# Minibinder substitutions against an Acidobacteriota STAS/SEC14 protein

The target is a STAS/SEC14 domain-containing protein from an Acidobacteriota bacterium.

Target sequence: MLKIFSTLESSESIAESDYDLRMPVTYVIDTEEKLIRTKCIGNVTLNEVIAHFRTLEGDPVCPDSLDVFLDLSETTSLPLSGQISAVTVEFSRIKKKVRFNTCAVVATRDALFGMLRMFSVVAGPYFTAIRVFRGASEAEEWLASQKSLAK

Starting binder sequence: MTEEERRAQRRPYPKEEIEEVAEFLRDDVKNRRGDSKEQIKEMIESQLDNVSDENKEFRKELRELLKELD

Co-folded model of the target and the binder:
């Protein structure tokens, strides 16, 4: 008989390890700050990105608006331009559920940073502001400064 | 921002990253892999806007790839 058990491997128990290929895209929502922190590890496929948006769309704790901290510092792949465009389709689709405001993207590898500068231009219509940073500290400072302006 | 100020913000790439992105872009130019000509051009131009003038051979290859697309 088929042994059916749900995989209960959530991301919270993997803090001591590098990354989990079964969960290459993970997130945590801070509902008080209305901030999603998304982290991508290793080789992240388009299907995994789409699955992330489907999970977020069905997440009952997701508020109606979010700022985004997107950490790509541990990714090992470069995106095709068509994959970047497909992600913008996902932004358009999900805004029925959640409006994105500010988005800070962290890309420490230079080749990835070069690819993602184009992303910030293409994705600009889906955010109040979007910006790519080489370091997490700069991204955090910028997000904090944007919250002050919004108030 | 002036062209000189944008040029000053460019960064030298590590050798491993040059090899990775050059192989990636050569393959995309040759095989397209679902990207359009315009999309590949934009990726190459984005790299030229980011990589330092010190990486002369890499920048030369990027410009040659752009000409191949035209």

All structures and effects on binding are computed rather than measured, and reflect how a prediction model judges each interface.

## 1. Y13F and E17D

The first candidate combines Y13F with E17D and ranks far worse than the start. In the starting binder, loop residue Y13 rests against target D110 and A111, while E17 on helix 2 touches target R109 and hydrogen-bonds to the backbone of D110 and A111. The candidate cannot be placed reliably on the target. A shorter aspartate may not reach that backbone, though the missing tyrosine hydroxyl could also matter.

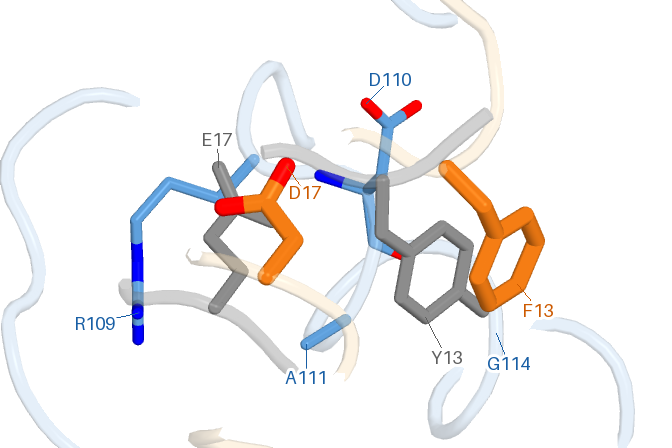
Y13F and E17D overlaid on the earlier pose, with old side chains in gray, new ones in orange, and target R109, D110, A111 and G114 in blue. Dashes in these pictures mark polar contacts in a single prediction; a bond that most other predictions lack is treated as absent in the text.

## 2. E17T and R33L

Together, E17T and R33L are expected to reduce affinity sharply. Binder R33 lies in a loop against target L80, and threonine at position 17 has neither the reach nor the charge of glutamate. No convincing complex emerges, so the damage cannot be divided between them. The start remains the running best.

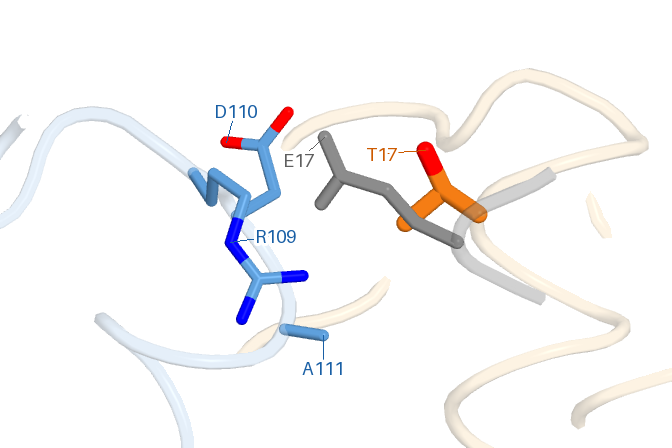
E17T superimposed on the earlier pose, beside target R109, D110 and A111.

## 3. D35L

On its own, D35L ranks far lower than the start. This binder loop aspartate sits against target L80 and S81 and hydrogen-bonds to the backbone of S81 and G82. Leucine's side chain cannot make those bonds, and the binder's placement becomes uncertain. The starting pose probably relies on this polar anchor at the beginning of a target helix.

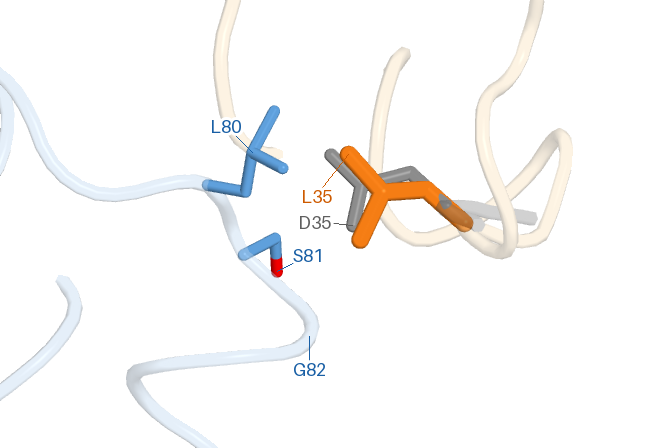
D35L laid onto the earlier pose, with target L80, S81 and G82.

## 4. E20K

The charge reversal E20K ranks much worse. Binder E20, on helix 2, touches target L78 and forms a salt bridge with R109. Lysine would bring a positive charge toward that arginine, a plausible cause, although the candidate gives no dependable pose in which to check it.

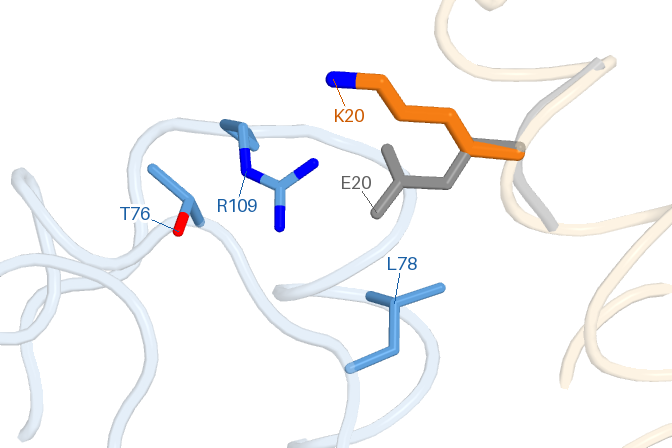
E20K on the earlier pose, near target T76, L78 and R109.

## 5. E20H and S46I

Pairing E20H with S46I is expected to enhance affinity, and this candidate becomes the running best. Binder H20 gives up the salt bridge, lies against target L78, L80 and M115, and hydrogen-bonds to the backbone of P79. On helix 3, I46 trades serine's hydrogen bond to the target G114 backbone for packing against R117 and M118.

The pose shifts as well. Binder E17 takes over the salt bridge with target R109 and loses its bond to the D110 backbone, while binder R11 leaves the like-charged target R134. Broader nonpolar contact with the charge pairing preserved may explain the gain, but neither substitution can claim it alone.

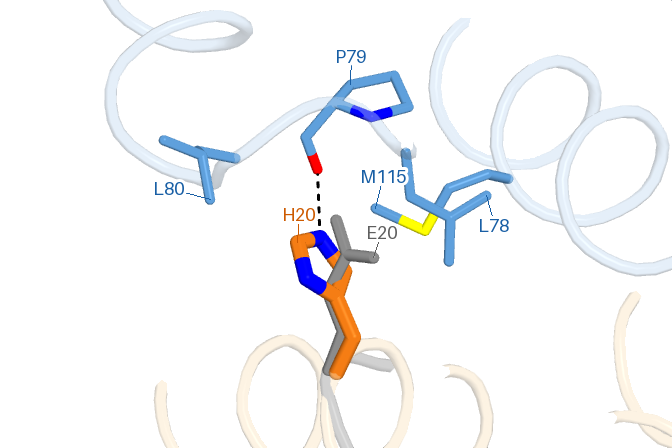
E20H with the old binder laid onto the new pose, showing target L78, P79, L80 and M115.

## 6. H20E and D35L

With H20E and D35L, the candidate ranks lower than the running best. Back as glutamate, binder position 20 keeps target L78 but loses L80, M115 and the bond to P79. Binder D35 only grazes target V122 in the shifted pose, and leucine makes fuller contact there. Losing the histidine looks the likelier cost, though the pair does not isolate it. Neither substitution is kept.

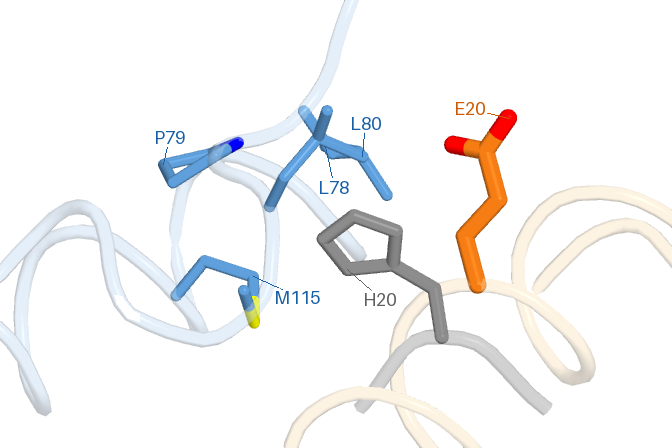
H20E beside target L78, P79, L80 and M115.

## 7. Y13H and I46N

Introducing Y13H and I46N is expected to reduce affinity greatly. Binder Y13 covers target D110 and A111, and binder I46 leans on target R117 and M118. A smaller ring at one site and a polar amide at the other could each weaken the packing, but the model finds no reliable arrangement that would show it.

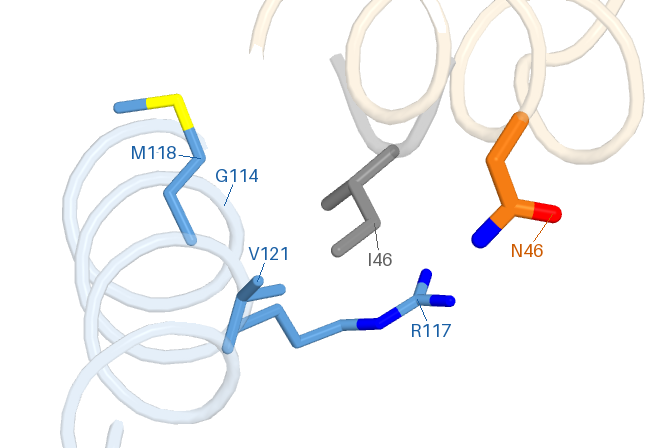
I46N overlaid on the earlier pose, with target G114, R117, M118 and V121.

## 8. Q39I and M43I

The helix 3 substitutions Q39I and M43I rank far worse together. In the running best, both binder residues touch target V121, and M43 also meets target M118. The candidate has no well-defined docking. Isoleucine is hydrophobic, but it branches close to the backbone and may fit poorly where longer, flexible side chains reach the target.

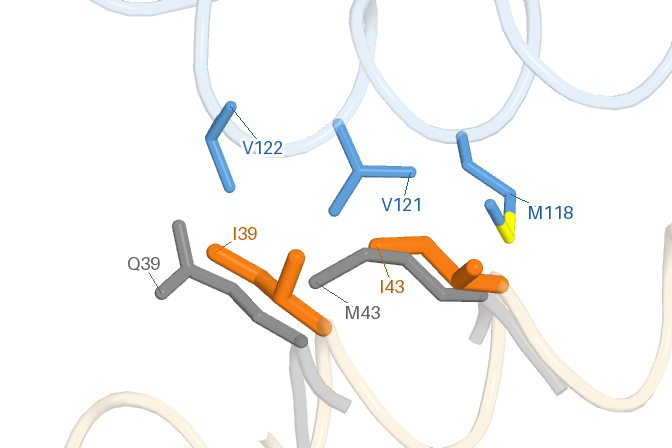
Q39I and M43I on the earlier pose, facing target M118, V121 and V122.

## 9. D28L

The single substitution D28L ranks far higher and is carried forward. Aspartate at this helix 2 position has no lasting contact with the target, whereas leucine settles against target S81 and I84. Nearby, binder D27 gains a hydrogen bond to target S81 and binder F24 picks up target P79, although binder H20 loses target L80. The likely benefit is that an unused charge gives way to a side chain that extends the hydrophobic interface.

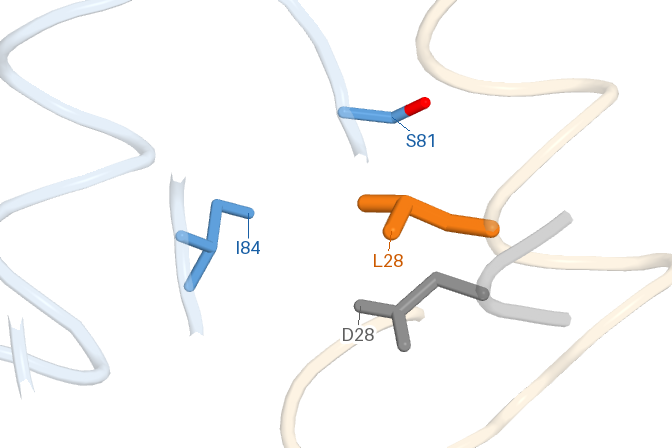
D28L next to target S81 and I84.

## 10. R11K

R11K is expected to reduce affinity relative to the new running best. Binder R11, in the loop before helix 2, now rests on target D110, which lysine only brushes. Binder R10 also approaches the like-charged target R134, and binder N50 loses target F113. Since the charge is conserved, arginine's length and broad guanidinium group may be what counts. R11 stays.

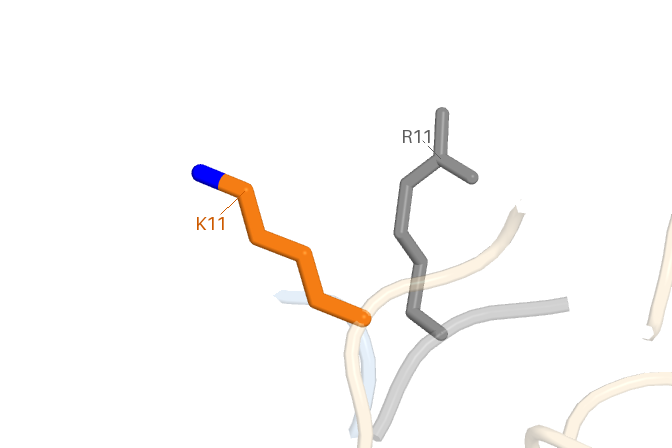
R11K with the old binder laid onto the new pose and no target residue near enough to draw.

## 11. Q39K and Q47M

The candidate carrying Q39K and Q47M ranks about the same and is not adopted. Binder K39 touches target V121 just as glutamine does. Binder M47 gives up a hydrogen bond to the target G114 backbone and instead lies across G114, M115 and M118. Elsewhere, binder D49 loses its salt bridge with target R117, while binder Y13 gains a bond to the target D110 backbone. These gains and losses may simply cancel.

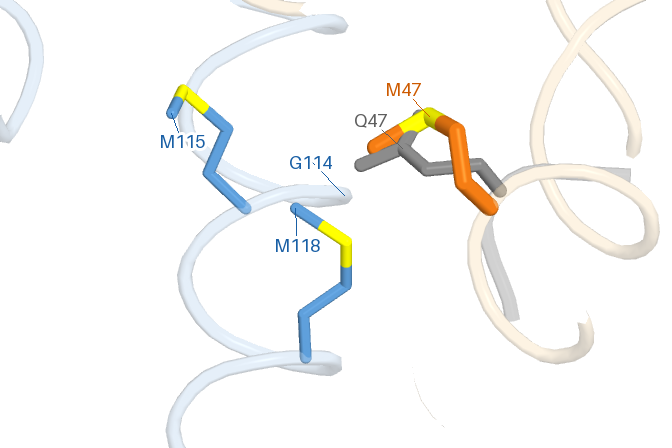
Q47M with target G114, M115 and M118.

## 12. M43V and I46Q

Combining M43V with I46Q gives a candidate that ranks much lower. Between them, binder M43 and I46 cover target R117, M118 and V121. Valine shortens one side chain and glutamine makes the other polar, and no trustworthy pose results. As with candidates 7 and 8, the suggestion is that this face of helix 3 needs well-fitted nonpolar bulk.

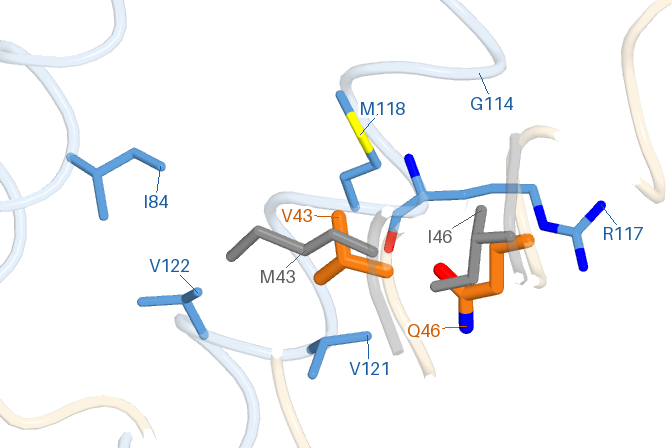
M43V and I46Q among target residues including R117, M118, V121 and V122.

## 13. H20E and L25F

H20E together with L25F is expected to reduce affinity by a large margin. The first removes the binder histidine that touches target L78 and M115 and bonds to the P79 backbone. The second puts a bulky ring where binder L25 meets target M118. Lost contacts and crowding could both contribute, but the predicted complex is too uncertain to tell.

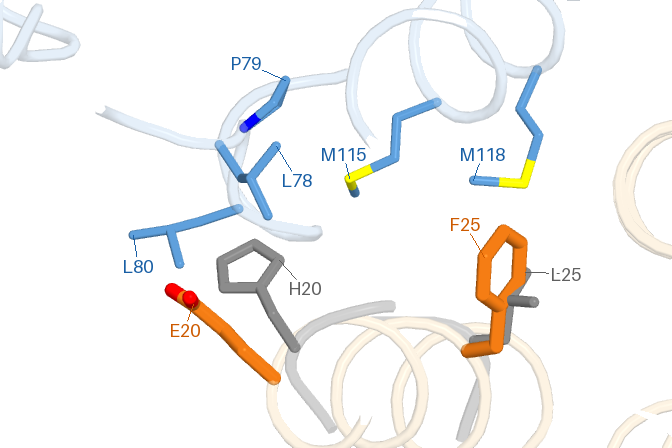
H20E and L25F superimposed on the earlier pose, with target L78, P79, L80, M115 and M118.

## 14. F24V

F24V leaves expected affinity essentially unchanged. Binder F24, in the middle of helix 2, spans target P79, L80, S81, I84, M115 and M118, while valine retains only L80, S81 and M115. Binder M43 and N50 gain contact with target V122 and G114, respectively, but the contacts do not really explain why losing the ring costs so little. The running best keeps F24.

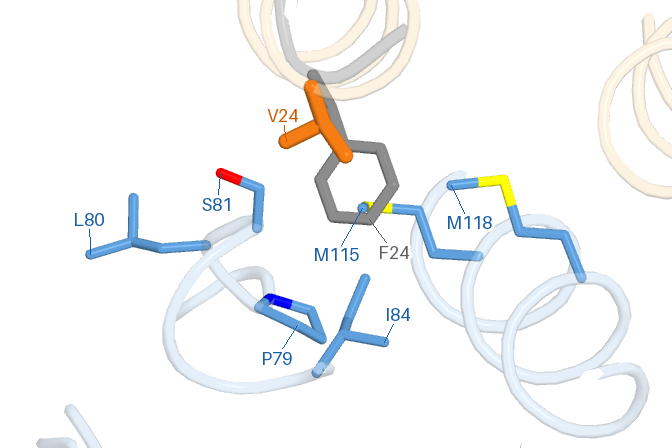
F24V facing target P79, L80, S81, I84, M115 and M118.

## 15. Q9R and D35L

With Q9R and D35L, the candidate ranks better and becomes the running best. Binder Q9, on helix 1, hardly reaches target R134, and arginine there makes no persistent contact. Binder D35 has no stable target partner by this stage, whereas L35 nestles against target I84 and V122. Binder H20 also regains target L80.

The contacts point toward the leucine, although a contribution from Q9R cannot be excluded. Context probably explains the contrast with candidate 3, where D35L removes backbone hydrogen bonds that are absent here, and with candidate 6, where it comes with the loss of H20.

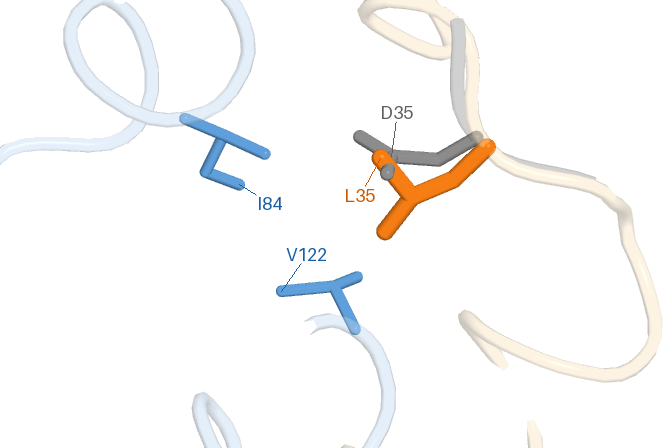
D35L beside target I84 and V122.

## 16. P12K and F24Y

The pair P12K and F24Y ranks about level with the running best, which stays as it is. Binder position 12 only skims target D110 as either proline or lysine. Binder Y24 touches the same target residues as phenylalanine, so its hydroxyl brings no evident benefit.

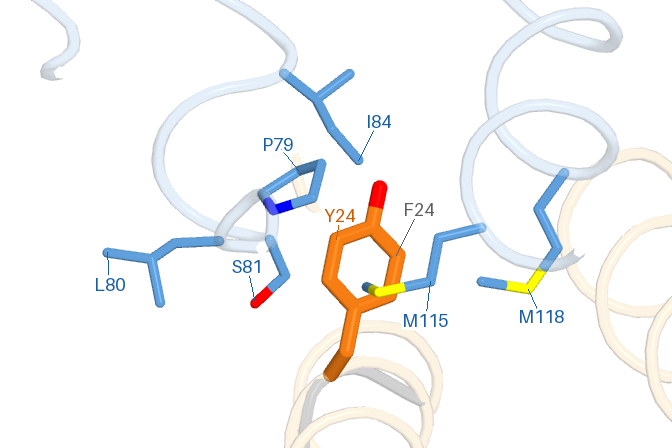
F24Y with target P79, L80, S81, I84, M115 and M118.

## The overall best and what the target wants

Candidate 15 is the best of the series. It carries Q9R, E20H, D28L, D35L and S46I, ranks far better than the start, and has a confidently predicted interface.

Final binder sequence: MTEEERRARRRPYPKEEIEHVAEFLRDLVKNRRGLSKEQIKEMIEIQLDNVSDENKEFRKELRELLKELD

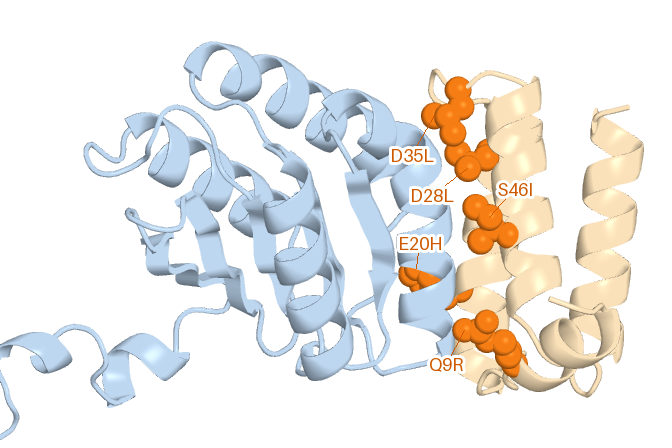
The whole final complex, with the target in pale blue, the binder in pale orange, and side chains that differ from the start as orange spheres.

The predictions favor a binder whose helices 2 and 3 cover the target's nonpolar surface, from L78 and L80 across I84, M115 and M118 to V121 and V122. The clearest single gain is leucine at binder position 28. Histidine at 20, which combines packing with a backbone hydrogen bond, isoleucine at 46 and, in the shifted pose, leucine at 35 are supported by paired substitutions. Binder V21, L25 and M43 complete this surface, and position 24 accepts phenylalanine, tyrosine or valine about equally.

Around that core, the favored design keeps polar side chains with enough reach. Binder E17 and D49 form salt bridges with target R109 and R117, respectively, binder R11 and Y13 lie against target D110, and binder D27, Q47 and N50 supply hydrogen bonds.

The predictions disfavor lysine at binder position 11 and, in the starting pose, at 20. They also disfavor the combinations that shorten E17, return H20 to glutamate, put a branched residue at 43 or put an amide at 46. Replacing an aspartate with leucine fares best where the aspartate has no target partner and a nonpolar patch lies within reach.